A minibinder for a Fusarium inhibitor I9 domain

The binder covers a surface of the target that takes in strand residues, a loop rich in aromatic side chains, and segments near both ends of the chain. The target is an inhibitor I9 domain-containing protein from Fusarium, possibly a single domain of it, and the binder has 87 residues. All structures and binding effects described here are computed rather than measured.

Target sequence: MACQAPLLNDDLPSKDRVKDSYIVYLRPGYSLDDHANAIQGGLESHIDHVYSFIKEKVVYVAVSVDKTLLAAIRADPKVEKVEVQGSVNPAAA

Starting binder sequence: GLVLERQITYFQKLPISEAARFARALARRLERRGYVFVSEEVDAEEGIKTRRFAKPDGRPFVTAVYEFDRATGRVAPFIQATLLRPQ

This is the structural model for those sequences.
Amino acid sequence: MACQAPLLNDDLPSKDRVKDSYIVYLRPGYSLDDHANAIQGGLESHIDHVYSFIKEKVVYVAVSVDKTLLAAIRADPKVEKVEVQGSVNPAAA
Amino acid sequence: GLVLERQITYFQKLPISEAARFARALARRLERRGYVFVSEEVDAEEGIKTRRFAKPDGRPFVTAVYEFDRATGRVAPFIQATLLRPQ
Repeated sequence: MACQAPLLNDDLPSKDRVKDSYIVYLRPGYSLDDHANAIQGGLESHIDHVYSFIKEKVVYVAVSVDKTLLAAIRADPKVEKVEVQGSVNPAAA
Repeated sequence: GLVLERQITYFQKLPISEAARFARALARRLERRGYVFVSEEVDAEEGIKTRRFAKPDGRPFVTAVYEFDRATGRVAPFIQATLLRPQ
């Protein structure tokens, strides 16, 4: 029985999501550096953006995330949740 | 009370020169889908613009946060569509 962070919106069809891309929410007080160390390195090359306007916790966008990396992220007990990134396609005018 | 039913987050990094076109296209798409513009807030010191849209009954709603990074010339929209349900 794995204690994994919840993966939100995994039921989105491929047309509504960005392939291999996730938004990761760390629990308050948990640093990105500690998180990267918990995954045994390699995470930083997958970080596309870290949101600065969110002050109470670290929230970052991960790209090129394969099944192994996703499982490692979700296995970190101080990850609050992981969300499939929705695909934004502004309606064609 | 209301509880979260679903939240979908969208991210796209783009040049600042594209930000206005992106924001207009998003607003048009939302308005065609029945959303009404609610508010815009600007925090010039933090370089943040926030736009809110909602259906007429206030549910669902969309919040679009534009975080401008002048050093790199980029903006990173953080757009959340939120559906709430009665408990």

The binder's first strand supplies much of the starting interface. Its Arg6 and Ile8 meet the target's Asn9, Asp11 and Leu12, its Thr9 and Tyr10 lie along the target's Glu83 to Val88, and its Phe11 and Lys13 reach the area around Asp48 and His49. Other binder strands surround the target's loop from Tyr51 to Lys55. Each mutant is compared with the baseline, the best design so far, which initially is this starting binder.

The first mutant carries E67M, and it is predicted to be a far looser binder than the baseline. Glu67, on the binder's fourth strand, hydrogen bonds to the target's His49 and Ser52 and to the backbone of Ser52 and Phe53. Methionine cannot reproduce this network, which probably explains why the mutant cannot be placed reliably on the target.

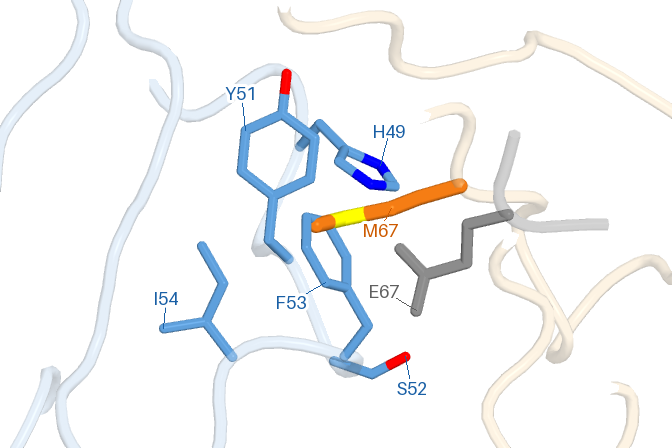
E67M laid onto the earlier design's pose near the target's His49, Ser52 and Phe53, with the old side chain gray, the new one orange and target residues blue. Here and below, any dashes link polar atoms that lie close in one sampled model; the description keeps to bonds found in a majority of the models.

Predicted binding by the K13M mutant resembles that of the baseline. The binder's Lys13 forms a salt bridge with the target's Asp48 and hydrogen bonds to its backbone, whereas methionine rests against the target's His49. Either the charge pair is worth little or the new contact compensates. Lys13 stays.

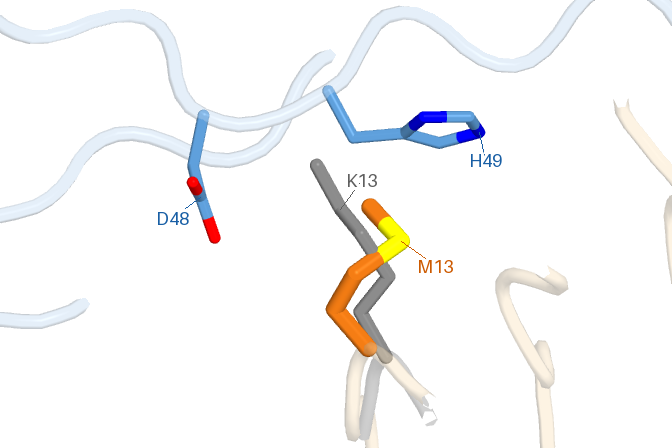
K13M with the target's Asp48 and His49.

Following T9Y and Y10H together, the binder is expected to bind much more weakly. Its Thr9 touches the target's Ile23, hydrogen bonds to Glu83 and pairs backbone to backbone with Gly86, while its Tyr10 covers Gly86, Ser87 and Val88. The mutant has no dependable pose. A bulky ring at position 9 could disrupt the close pairing, and a smaller one at position 10 could cover less surface, but the two effects cannot be separated.

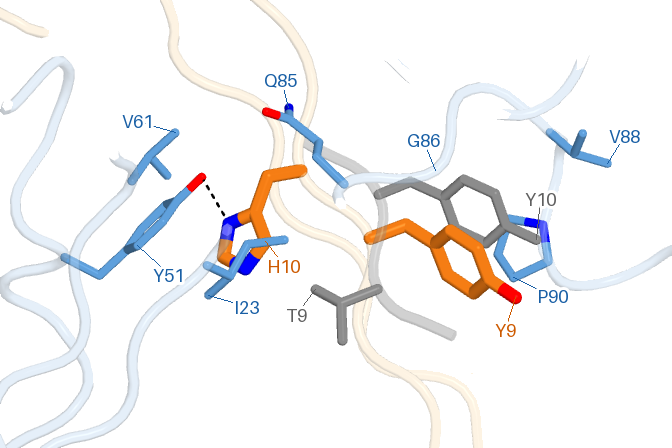
T9Y and Y10H with the target's Ile23, Gln85, Gly86 and Val88.

Next comes I8Y, which hurts predicted binding. Tyrosine touches the target's Leu12 just as isoleucine does, and the binder's Lys13 even gains contact with the target's His49. The contacts do not explain the loss, though a compact, branched side chain may fit this spot better than a ring.

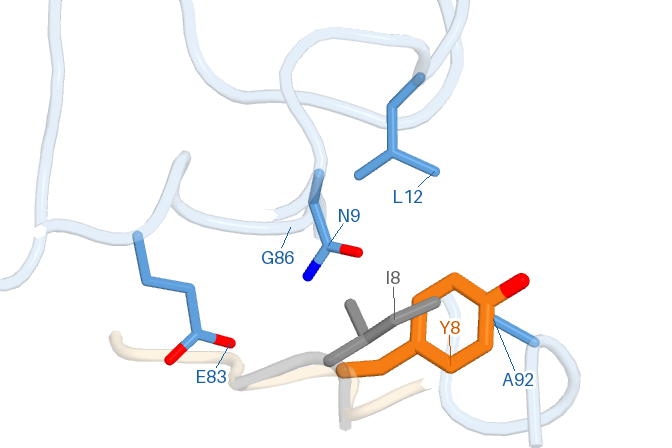
I8Y with the target's Asn9, Leu12 and Glu83.

Within the binder, R29W leaves computed affinity about unchanged. Arg29, on the first helix, only grazes the target from Val88 to Ala91. Tryptophan lies against Pro90 and Ala93, but the binder's Glu67 loses its hydrogen bond to the target's His49. The added contact brings no net benefit, and the mutation is not kept.

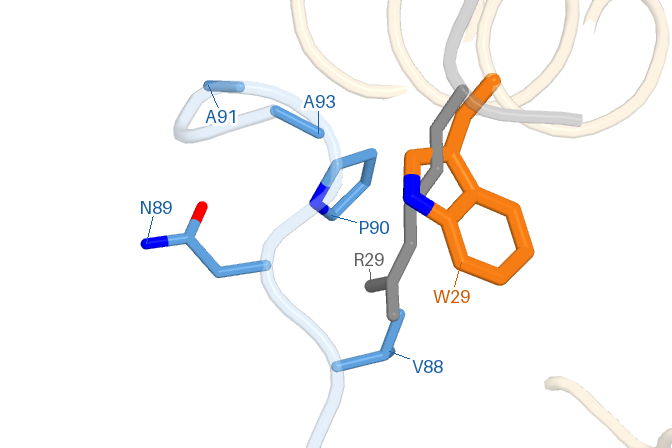
R29W with the target's Val88, Pro90, Ala91 and Ala93.

Against the baseline, the Q12M mutant loses heavily on predicted affinity. Gln12, on the binder's first strand, only brushes the target's Val88, yet with methionine there no trustworthy pose emerges. So small a contact does not account for so large an effect.

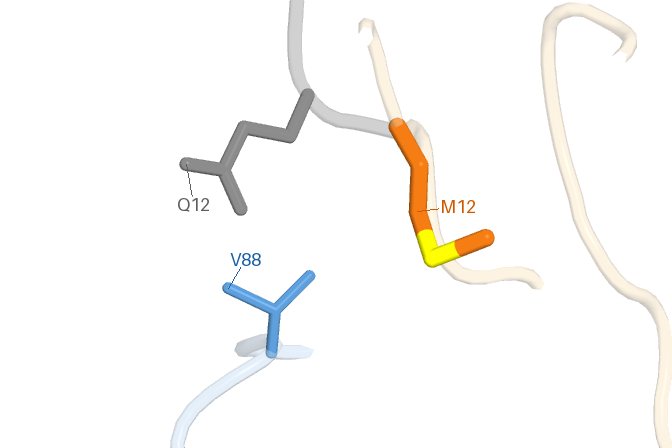
Q12M with the target's Val88.

With F22Y and A25L combined, the model gives a looser binder than the baseline. On the binder's first helix, Tyr22 keeps phenylalanine's contact with the target's Val88 and adds Pro90, which Leu25 also reaches where alanine had no steady contact. The binder's Lys13 and Asp69 both gain contact with the target's His49. More contact is evidently no guarantee of improvement, and neither mutation can be blamed alone.

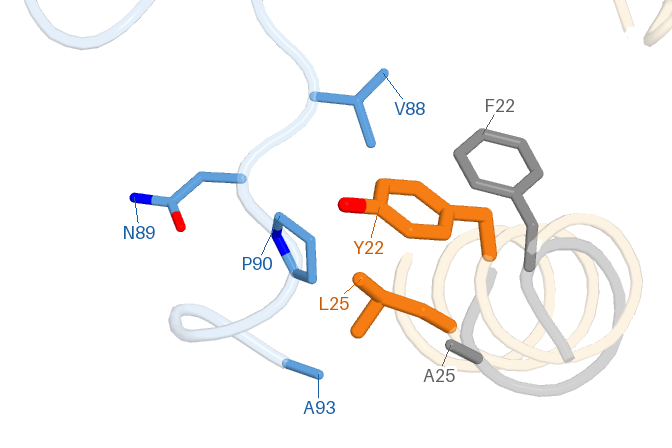
F22Y and A25L with the target's Val88, Pro90 and Ala93.

Computed binding by the R6M mutant trails that of the baseline. The binder's Arg6 hydrogen bonds to the target's Asn9 and forms a salt bridge with Asp11, while methionine finds no lasting partner. The pose shifts. The binder's Gln7 and Thr9 lose backbone hydrogen bonds to the target's Asn9 and Glu83, and its Ile8 leaves Leu12, although its Tyr10 gains contacts with Val61 and Gln85. A polar anchor at position 6 seems to hold this end of the strand in place.

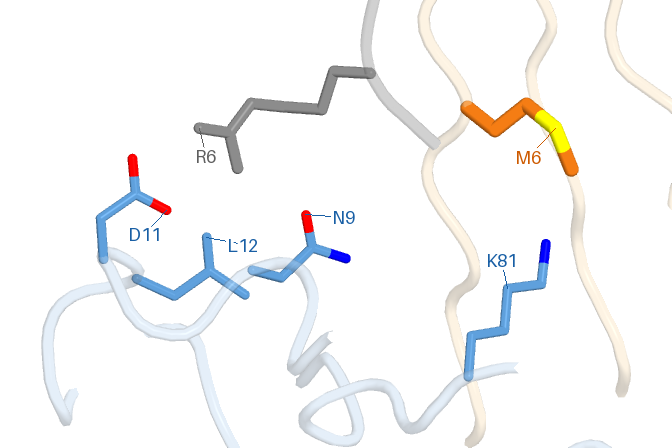
R6M with the target's Asn9, Asp11 and Leu12.

After R74F and P77I are made together, the binder is predicted to bind more strongly, and this mutant becomes the baseline. Both positions lie on the fifth strand. Arg74 has no steady target contact and Pro77 only skims the target's Tyr51. Neither replacement holds a contact, and the binder's Phe78 loses touch with the target's Ile54, so the interface does not explain the gain. Isoleucine generally suits a strand better than proline, which may steady the fold, but neither mutation is tested alone.

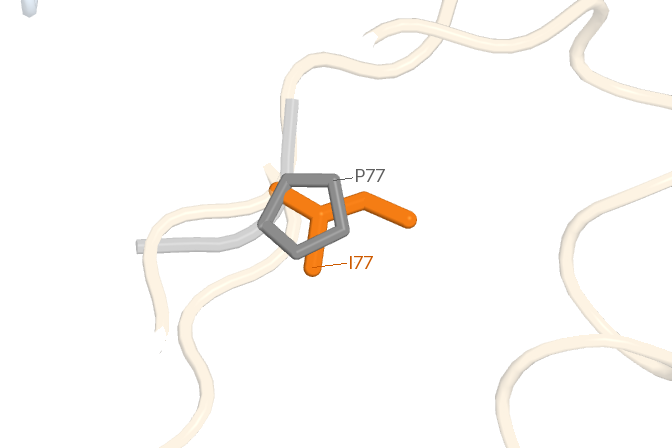
P77I, with no target residue close enough to be drawn.

The mutation R29S neither helps nor hurts predicted binding. In the new baseline the binder's Arg29 rests on the target's Pro90, and the short serine gives up that contact. Arginine appears to contribute little here, but with nothing gained it stays.

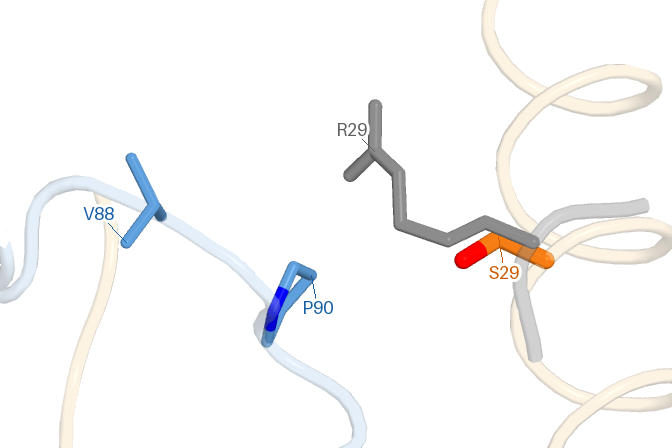
R29S with the target's Val88 and Pro90.

The R6K change does not appreciably alter the binder's modelled affinity. Lysine keeps the hydrogen bond to the target's Asn9 but lacks the salt bridge to Asp11. Set beside the methionine result, this suggests that a positive hydrogen bond donor matters more than that particular salt bridge. Arg6 is retained.

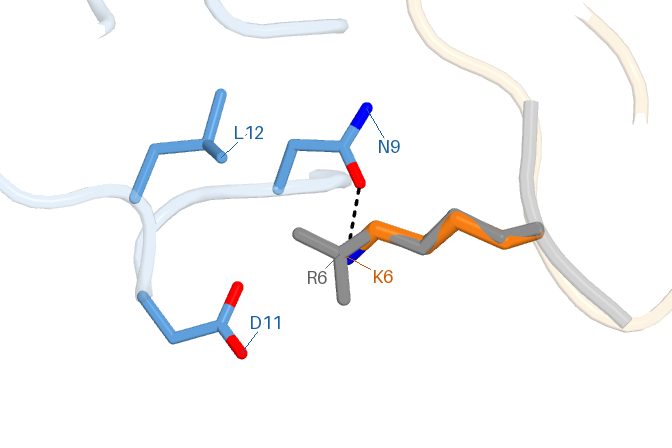
R6K with the target's Asn9 and Asp11.

Compared with the baseline, the I8M mutant loses on computed affinity. Methionine keeps the contact with the target's Leu12 and adds one with Asn9. Like tyrosine, however, it lacks isoleucine's branch next to the backbone. That shape favors a strand conformation and may be what both replacements are missing.

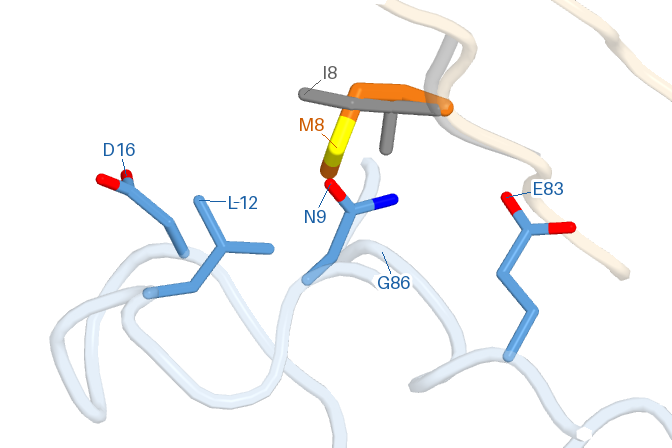
I8M with the target's Asn9 and Leu12.

The R33V mutant is predicted to be about as tight a binder as the baseline. Arg33, on the binder's first helix, lies against the target's Ala91, which the shorter valine hardly reaches. This peripheral contact seems dispensable, and the baseline is unchanged.

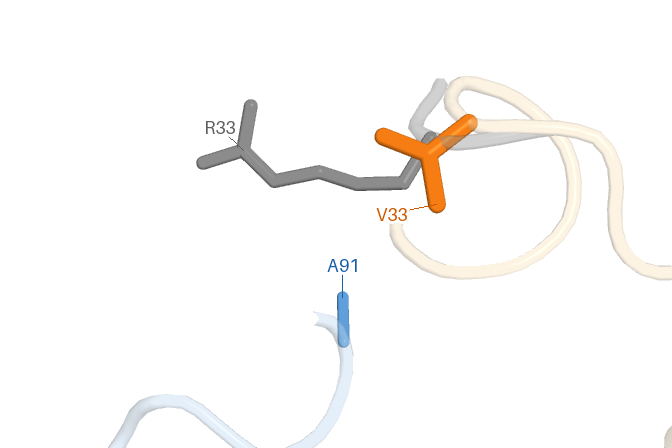
R33V with the target's Ala91.

Modelled binding by the Q12F mutant is similar to that of the baseline, so Gln12 stays. Phenylalanine, like glutamine, only brushes the target's Val88, and the binder's Phe11 loses its backbone hydrogen bond to the target's Gln85. Since a large nonpolar ring is tolerated, neither bulk nor lost polarity readily explains the methionine result, which came on an earlier baseline.

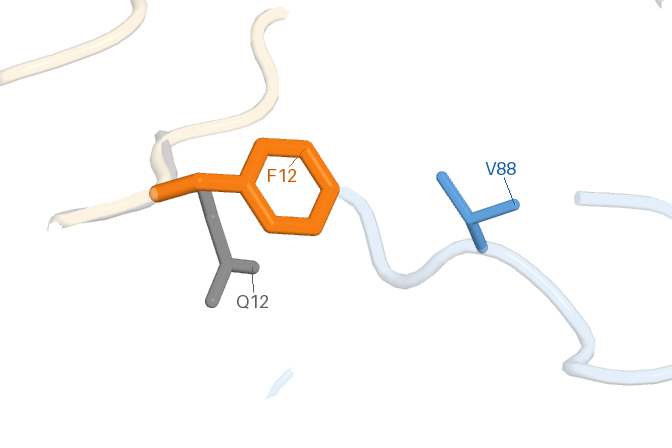
Q12F with the target's Val88.

Following V65L, the binder is expected to bind more weakly. Both side chains touch the target's Phe53 from the binder's fourth strand. However, the nearby Glu67 loses its contacts with the target's Tyr51 and Ser52, including the hydrogen bond to the Ser52 backbone. A new hydrogen bond from the binder's Gln80 to the target's Tyr25 does not make up the difference. The longer leucine may nudge the loop away from Glu67.

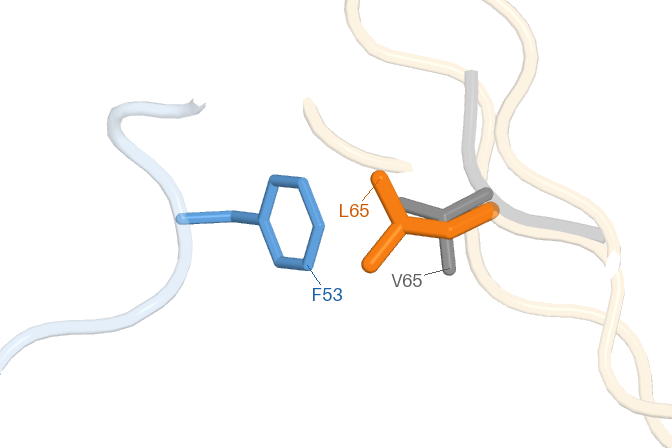
V65L with the target's Phe53.

Next is R29L, which helps predicted binding and joins the baseline. Leucine keeps the contact with the target's Pro90 and adds Ala93. The binder's Phe22 and Ala25 also settle against Pro90, and its Thr9 gains a hydrogen bond to the target's Tyr25. These gains come despite the binder's Glu46 losing its salt bridge to the target's Lys55 and its Glu67 losing contact with Tyr51. Tryptophan reached Pro90 and Ala93 without benefit and serine was neutral, so the likely advantage is a medium-sized nonpolar side chain that lets the helix sit snugly.

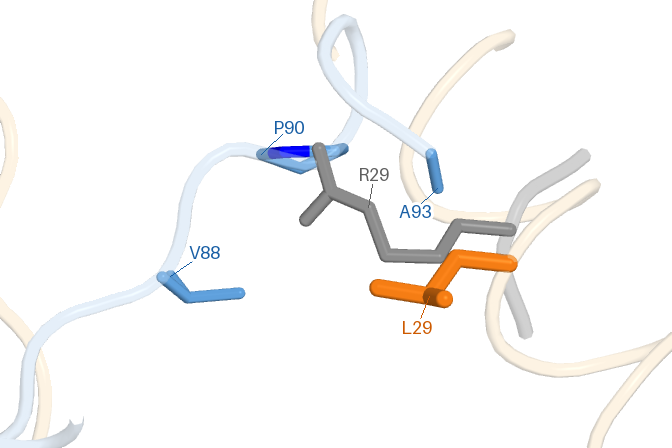
R29L with the target's Val88, Pro90 and Ala93.

The F11Y change increases the binder's computed affinity and is carried forward. Phe11 sits among the target's His49, Tyr51, Val61 and Gln85. Tyrosine keeps these contacts except Tyr51, which the binder's Glu67 regains, and it also touches and hydrogen bonds to the target's Asp48. The binder's Lys13 loses its salt bridge to that aspartate. The added hydroxyl probably supplies a well-placed polar partner while the ring preserves most of the packing.

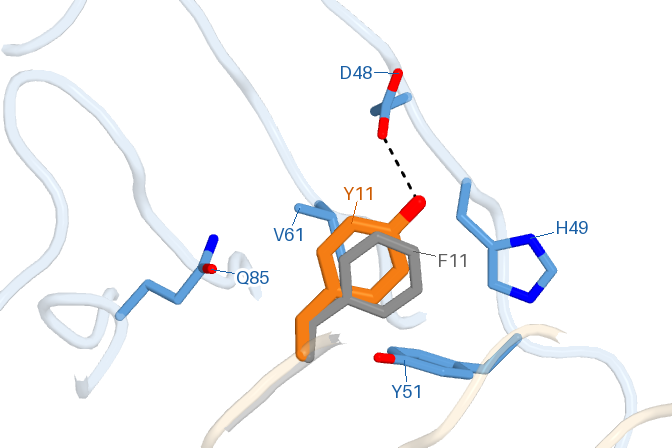
F11Y with the target's Asp48, His49, Tyr51, Val61 and Gln85.

The best design overall combines F11Y, R29L, R74F and P77I. It is predicted to bind far better than the starting binder, with a confidently modelled interface.

Final binder sequence: GLVLERQITYYQKLPISEAARFARALARLLERRGYVFVSEEVDAEEGIKTRRFAKPDGRPFVTAVYEFDRATGFVAIFIQATLLRPQ

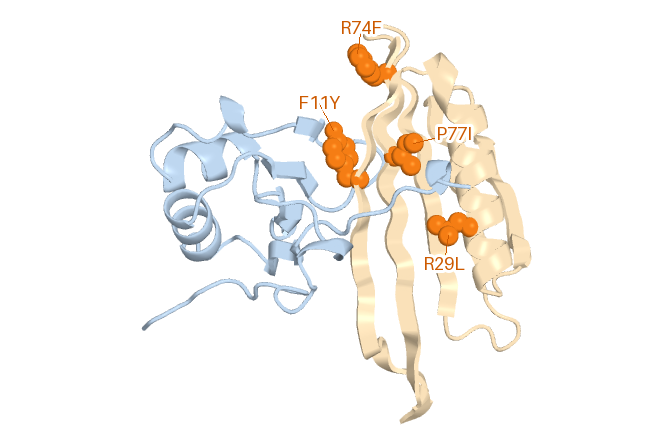
The whole final complex, with the target pale blue, the binder pale orange and side chains that differ from the start as orange spheres.

The predictions favor a binder whose first strand lies closely along this target. That means arginine or lysine at binder position 6 facing the target's Asn9, isoleucine at 8 against Leu12, the Thr9 and Tyr10 pair along Glu83 to Val88, and tyrosine at 11 reaching Asp48. At the target's aromatic loop, they favor the binder's Glu67 as a hydrogen bond acceptor and its compact Val65 against Phe53, with Ile48 and Phe78 adding nonpolar contact. Against the target's Pro90 they favor leucine at binder position 29, flanked by Phe22, Ala25 and Leu26. The binder's Phe74 and Ile77 are favored as a pair, without steady target contact.

Binder positions 13 and 33 appear more forgiving. The changes to avoid, by these predictions, are methionine at 6, 8, 12 or 67, tyrosine at 8, leucine at 65, and the pairs T9Y with Y10H and F22Y with A25L. Around this target, the modelled gains seem to owe more to well-fitting side chains that preserve the main hydrogen bonds than to extra contact for its own sake.